# Side-chain substitutions in a minibinder against a Kribbella DUF4180 protein

The binder covers a mostly helical surface of a DUF4180 domain-containing protein from Kribbella, where tyrosines, a methionine and small hydrophobic residues lie among charged side chains and loops. It is a 67-residue minibinder that meets this surface mainly through its first and third helices. All structures are computer models, and every effect on binding is a prediction from assessing the modelled interface, not a measurement.

Target sequence, possibly one domain of the protein: MTDQVVKYGGHVVVAVSPDGPPIKTDQDVVDLIASHYYDEVEWFALPVERLDDAFFGLSSRIAGDIVQRFVMYGHQLAIVGDISHHLADSSNLRAFVDEANRGRQVWFLPDLTTLTERLSA

Starting binder: QESFESYEEIAEKHKKIFKKLRKILREKGKNLTEEDVEEVAKFFEENGVDREDVKELIYAILKALFQ

A model of the two together, with the target as the first chain:
């Protein structure tokens, strides 16, 4: 499977392949963004399969660092997939996800269809 | 608190900056000099992005596109 570049209502979205190594460092984010440079990406839709469990442990600061890197390079980020077991384990994560979803930079969504619906609204 | 800029304003500013970077890369390609990289990095730094982070991205893009 490869990453797929798709357009929804004028928004360019890269649906990142679930097949591949974890995205966990600043360099991983840089490499991903660079590989899609000419696609003029607005949104990266990153499947939860590409994230280590440590991403969802807020004390690790991995989530904050990764999100900040995308925003710094002018991209919005959607984490797509089922994270219900992470949410059950951490009220702080649930609060973080709720706050992120109220903004426009980072969304935690169950699937790509939800992302396309929000972008079309 | 700190700034009147929202995340949305920051994201829009960075999109414009990346449009400028893409123009430079298109014009210079493999001929991009260290001075060009420093000039772009300085422009991003003036807009709140760490200079070294920008240089890292530029070199990664060049590597991905021209290797």
């Amino acid at each position: 499977m490869t990453d797929q570049v798709v357009k929804y209502g004028g928004h360019v979205v890269v649906a990142v392949s679930p097949d591949g190594p974890p995205i966990k460092t600043d360099q991983d984010v840089v490499d991903l963004i660079a590989s899609h440079y000419y696609d003029e990406v607005e949104w990266f839709a990153l499947p939860v399969e590409r994230l280590d469990d440590a991403f969802f442990g807020l004390s690790s600061r991995i989530a904050g660092d990764i999100v900040q890197r995308f925003v710094m390079y002018g991209h919005q980020l959607a984490i797509v997939g089922d994270i219900s077991h992470h949410l059950a384990d951490s009220s702080n994560l649930r609060a973080f996800v709720d706050e992120a979803n109220r903004g426009r930079q980072v969304w935690f969504l169950p699937d790509l269809t939800t992302l396309t619906e929000r972008l079309s609204a | 608190q700190e700034s009147f800029e929202s995340y949305e304003e920051i994201a829009e500013k960075h999109k414009k900056i990346f449009k400028k970077l893409r123009k430079i890369l298109r014009e210079k390609g493999k001929n991009l000099t260290e001075e060009d990289v420093e000039e772009v990095a300085k422009f991003f730094e003036e807009n709140g992005v760490d200079r070294e982070d920008v240089k890292e991205l530029i070199y990664a893009i060049l590597k991905a596109l021209f290797q």

Each candidate is made from, and compared with, the baseline, meaning the best design so far. Substitutions always refer to the binder.

## The surface from target Y37 to Q105

L21F/R22K renders the binder less potent in the prediction. In baseline helix 1, L21 only grazes target Y37, while R22 hydrogen-bonds to Y37 through its backbone and lies against Y37 and E40. The candidate yields no reliable model of the complex, so the bulkier ring and the shorter basic side chain cannot be judged separately.

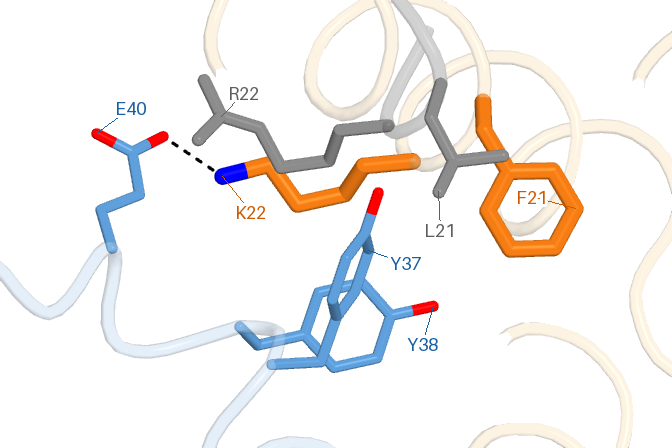
R22K and L21F beside target Y37, Y38 and E40, with old side chains in gray, new ones in orange and target residues in blue. In every panel, a dashed line is a polar contact in that particular model; the description keeps to bonds found in a majority of the models.

Introduced into the binder, L25H/L57A compromises the predicted affinity. L25 in helix 1 rests on target Y37, and L57 in helix 3 on target Y73. The new contacts are uncertain, but making one leucine polar and truncating the other plausibly removes hydrophobic cover from these rings.

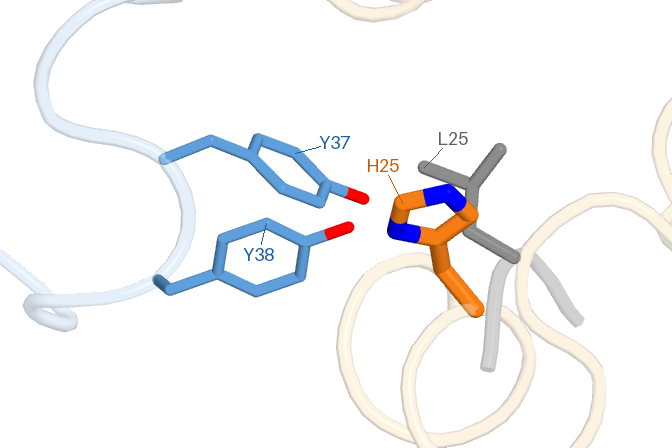
L25H beside target Y37 and Y38.

Taken as a pair, H14R/F18M appears binding-neutral in the model. In helix 1, R14 still touches target M72 but lacks the histidine's hydrogen bond to its backbone, and M18 takes over the phenylalanine's contact with target Y73. New hydrogen bonds from binder E8 to target Q105 and binder K15 to target Q76 may offset the loss. The starting design remains the baseline.

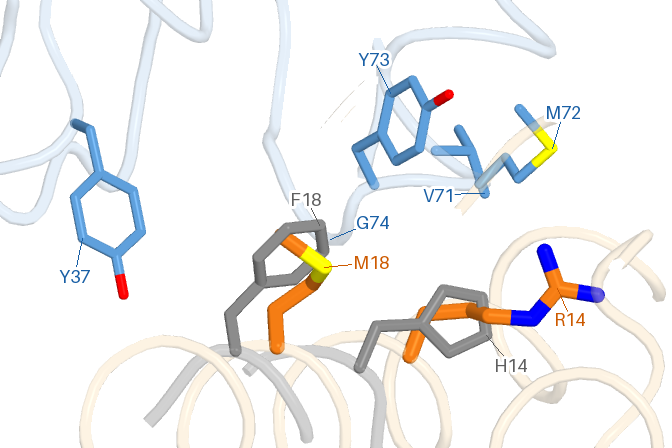
H14R and F18M near target M72, Y73 and G74.

With V49F/L57M applied, binding is predicted to be maintained. Loop residue 49 gives up its steady contact with target M72, while M57 stays on target Y73. Binder A11, F18 and I61 gain packing, but binder D53 loses its salt bridge to target R69, and the backbone hydrogen bonds of binder R22 and D53 disappear. Gains and losses seem to cancel, and the pair is not kept.

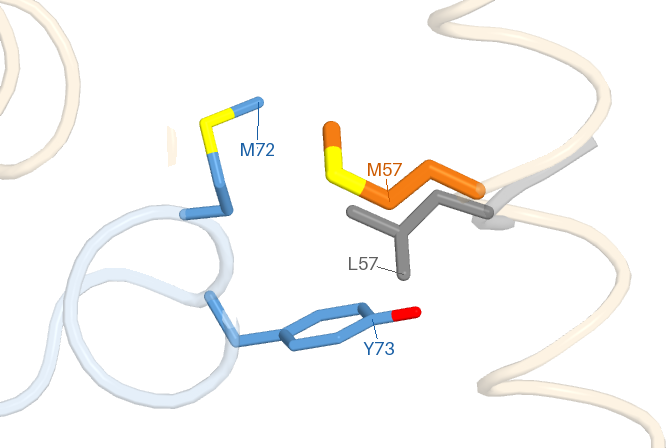
L57M beside target M72 and Y73, with the old binder laid onto the new pose.

The change R22Y/E56M loosens the binder's predicted hold. It replaces the arginine lying on target Y37 and E40 and the helix 3 glutamate touching target V30. Two charges are removed, but the candidate cannot be placed reliably on the target, and the responsible substitution is unresolved.

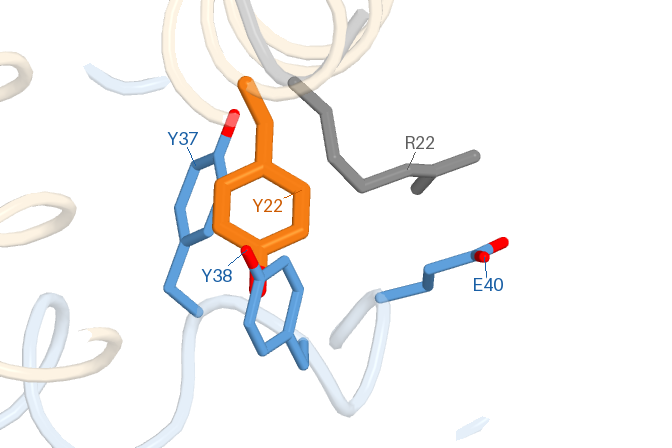
R22Y, laid onto the baseline pose, near target Y37, Y38 and E40.

E8D renders the binder neither more nor less potent in the prediction. E8, early in helix 1, only brushes target R104 and Q105 in this baseline, so shortening it may cost little. The candidate's binding geometry is uncertain, and E8 stays.

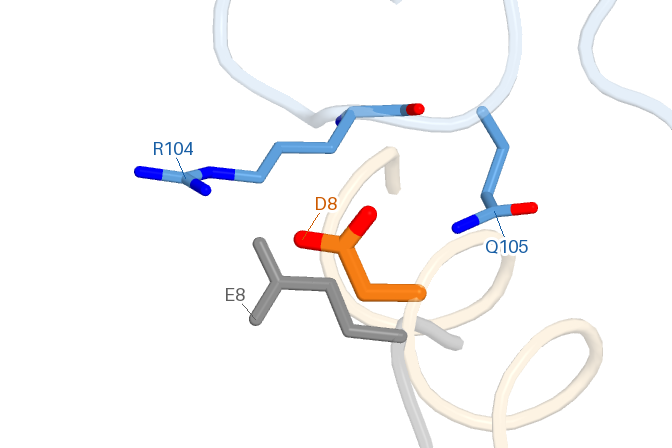
E8D, laid onto the baseline pose, beside target R104 and Q105.

## Target M72 and the helix 3 contacts

Introduced into the binder, H14N greatly improves the predicted affinity. Like histidine, asparagine packs against target M72 and hydrogen-bonds to its backbone, while binder K15 now reaches target G74 and bonds to Q76. Those K15 contacts also accompany H14R/F18M, so they are unlikely to be the whole explanation. A compact amide may fit better than a ring while keeping the backbone bond that arginine loses. This candidate becomes the baseline.

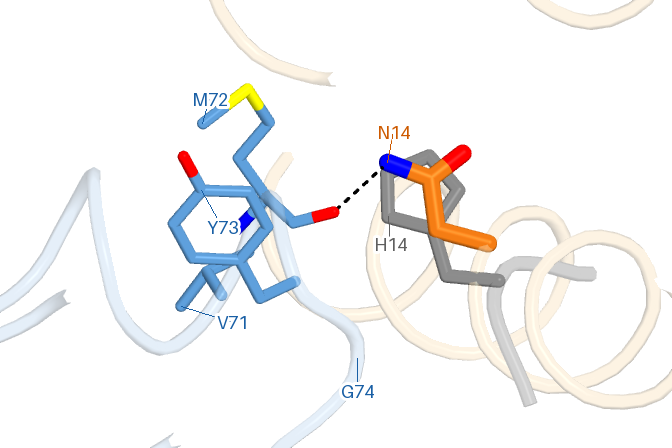
H14N beside target V71, M72, Y73 and G74.

Taken together, D53E/A60M appears to disfavor binding strongly in the model. In helix 3, D53 forms a salt bridge with target R69, touches M72 and bonds through its backbone to Y73, while A60 sits at the edge of contact with target V30, D31 and A34. Both side chains grow, and no dependable pose results. Crowding at either site is possible.

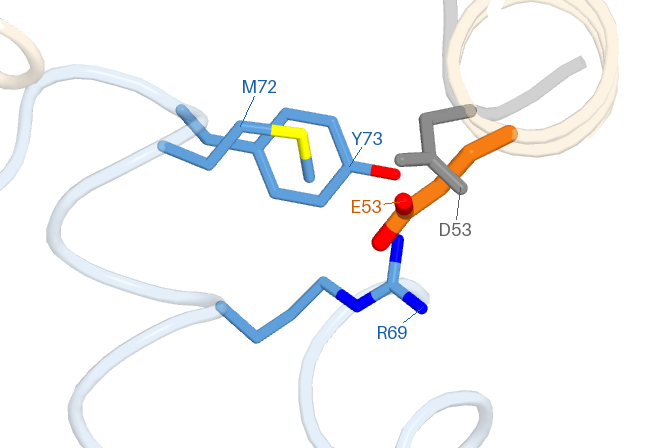
D53E, laid onto the baseline pose, near target R69, M72 and Y73.

With A64K applied, binding is predicted to be enhanced. Alanine, late in helix 3, hardly reaches target A34 and S35, whereas lysine packs against both. Its long aliphatic stem probably supplies the missing contact while the charge stays solvated. Although a baseline salt bridge between binder E56 and target R69 is lost, A64K joins H14N in the baseline.

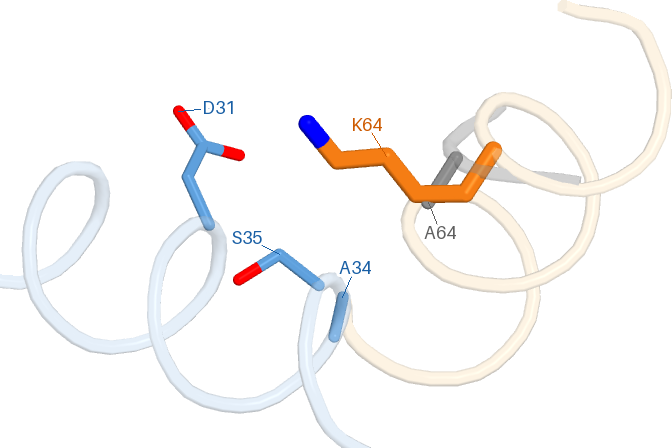
A64K near target D31, A34 and S35.

The change D53P leaves the predicted hold neither tighter nor looser. Proline cannot form the salt bridge to target R69, but it packs on R69, M72 and Y73 and retains the backbone hydrogen bond to Y73. Binder L57 gains contact with target I33, and binder L25 loses a backbone bond to target Y38. Packing apparently compensates for the charge pair, and D53 is retained.

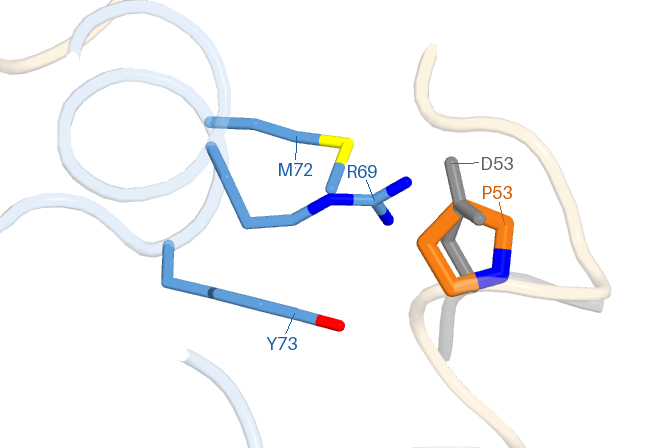
D53P beside target R69, M72 and Y73.

## The start of helix 1 and the target V30 patch

Y7Q/E56D renders the binder more potent in the prediction. In helix 1, Y7 covers target V67 and V71, whereas Q7 keeps only V71. In helix 3, E56 packs on target V30, whereas D56 merely skims V30 and Y73. Binder A11 gains contact with target G74, and the backbone bond from binder L25 to target Y38 is lost. Smaller side chains may let the helices settle better, but the contacts do not clearly explain the gain or assign it to either substitution. Both enter the baseline.

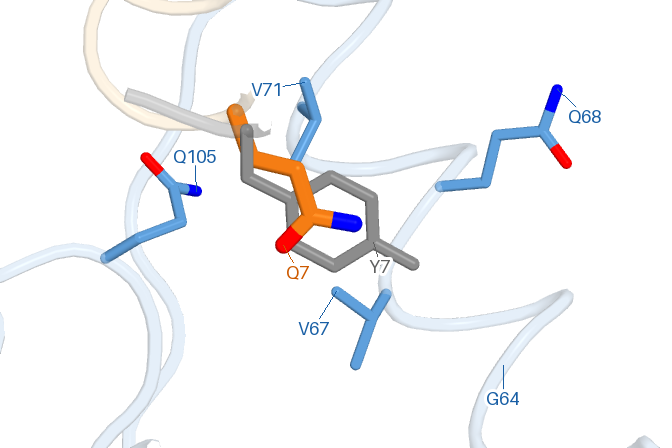
Y7Q near target V67, Q68, V71 and Q105.

Introduced into the binder, E8S/A11S conserves the predicted affinity. In this baseline, E8 bonds to the backbone of target R104 and lies along R104 and Q105, whereas S8 makes only a hydrogen bond to R104. S11 keeps the alanine's contact with target V71, loses G74 and bonds to Q105. Polar contacts seem to replace packing at no net benefit, so the baseline is unchanged.

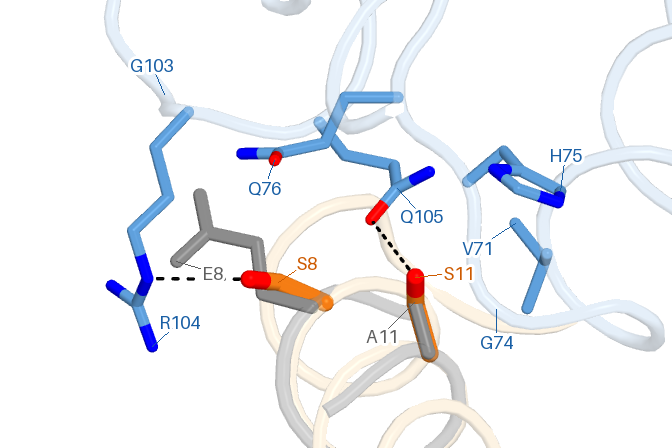
A11S and E8S near target V71, G74, R104 and Q105.

Taken on its own, A60V appears to disfavor binding strongly in the model. Alanine makes only glancing contact with target V30, D31 and A34, while valine packs directly on V30 and A34. The added contact probably reflects crowding where the helices pass closely, and a β-branched residue also suits a helix less well. This suggests, without proving, that A60M contributes to the loss with D53E/A60M.

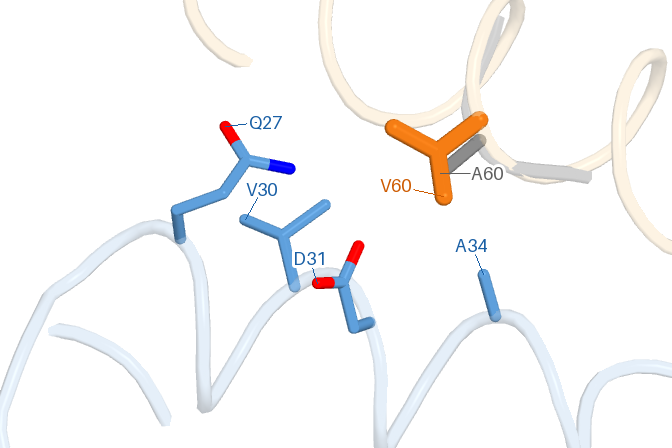
A60V beside target V30, D31 and A34.

## The target tyrosines and R69

With R22Y/D53H applied, binding is predicted to be maintained. Y22 stays on target Y37 but trades the arginine's hydrogen bonds there, and its E40 contact, for bonds to target H75 and the Y73 backbone. H53 replaces the salt bridge to target R69 with a hydrogen bond and packing. Elsewhere, binder E8, A11 and R26 gain contacts, while binder F4 leaves target F96, A100 and V106. The pair is not adopted, but it shows that Y22 can be accommodated, so the loss with R22Y/E56M may reflect E56M or the earlier baseline.

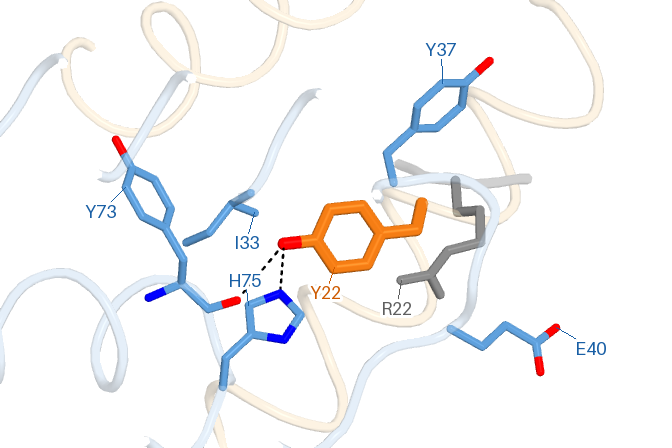
R22Y among target Y37, E40, Y73 and H75.

The change R26M/D56N loosens the predicted hold. Binder R26, in helix 1, forms a salt bridge with target E40 and a hydrogen bond to the Y38 backbone, whereas methionine keeps only the packing on Y38. N56 gains a hydrogen bond to target Q27 and firmer contact with V30. Losing the arginine's polar contacts is a plausible cause, although neither substitution is tested alone.

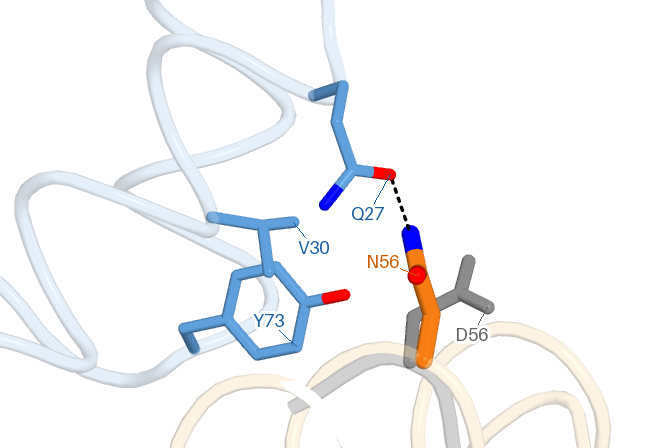
D56N near target Q27, V30 and Y73.

N14L/L57F renders the binder far less potent in the prediction. Leucine at 14 cannot make the side-chain hydrogen bond to the backbone of target M72, and phenylalanine may overfill the space that L57 occupies among target I33, A34 and Y73. Either could matter, and the candidate has no trustworthy pose to distinguish them.

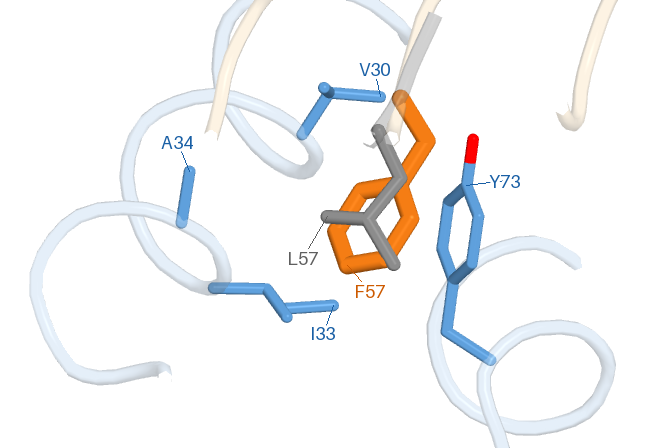
L57F, laid onto the baseline pose, among target V30, I33, A34 and Y73.

Introduced into the binder, D53S conserves the predicted affinity. Serine hydrogen-bonds to target R69 in place of the salt bridge, packs on M72 and Y73, and preserves the backbone bond to Y73. As with proline and histidine, a negative charge here seems dispensable when other contacts replace it. The baseline keeps D53.

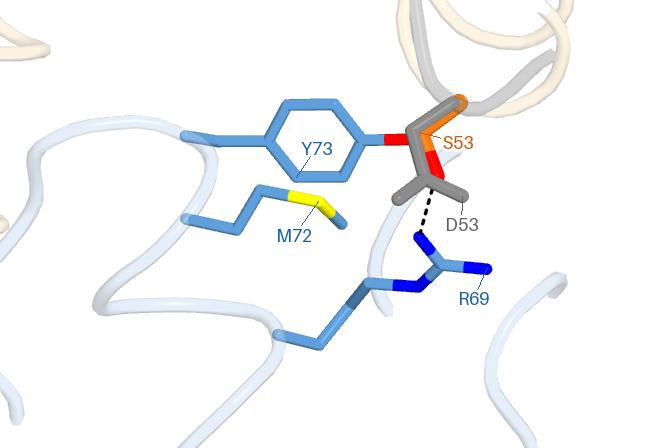
D53S beside target R69, M72 and Y73.

## The complete interface

The best design carries Y7Q/H14N/E56D/A64K. It is predicted to bind far better than the starting binder, and its interface is modelled with confidence.

Final binder: QESFESQEEIAEKNKKIFKKLRKILREKGKNLTEEDVEEVAKFFEENGVDREDVKDLIYAILKKLFQ

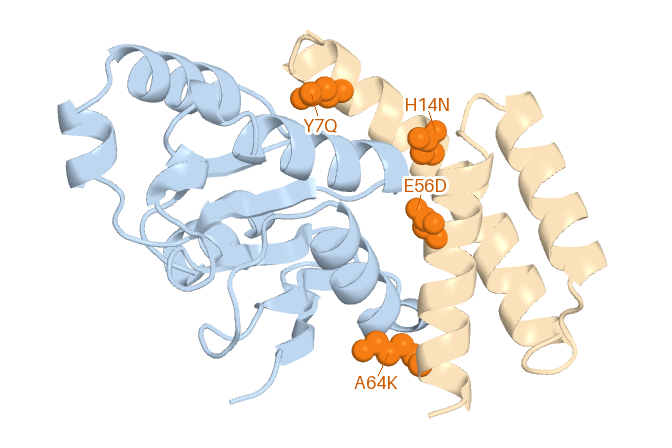
The whole final complex, with the target in pale blue, the binder in pale orange and side chains that differ from the start as orange spheres.

The predictions favor a compact polar residue at binder position 14, best of all asparagine among those tried, bonding to the backbone of target M72. Around it, binder Q7, I10 and A11 cover target V71, and K15 reaches target G74 and Q76. Binder F4 sits on the patch at target F96, A100 and V106, with E8 against target R104 and Q105.

The target's tyrosines are best served in these models by hydrophobic partners: binder F18 and L57 on Y73, L25 and I61 on Y37, and L65 on Y38. Methionine is tolerated at 18 and 57 within paired substitutions, whereas pairs placing alanine or phenylalanine at 57 fare worse. At the edge, the predictions favor keeping binder R22 and R26 near target Y37, Y38 and E40, although 22 can also accommodate tyrosine.

Along helix 3, the favored pattern is alanine at 60 and the longer lysine at 64, beside target S35. Aspartate at 56 is favored together with glutamine at 7. Position 53 accepts aspartate, serine, proline or histidine, each keeping the backbone bond to target Y73 and a contact with R69. The predictions argue against added bulk at 60 and, less certainly because the evidence comes from pairs, against leucine at 14, a poorly sized residue at 57 and loss of the arginine at 26.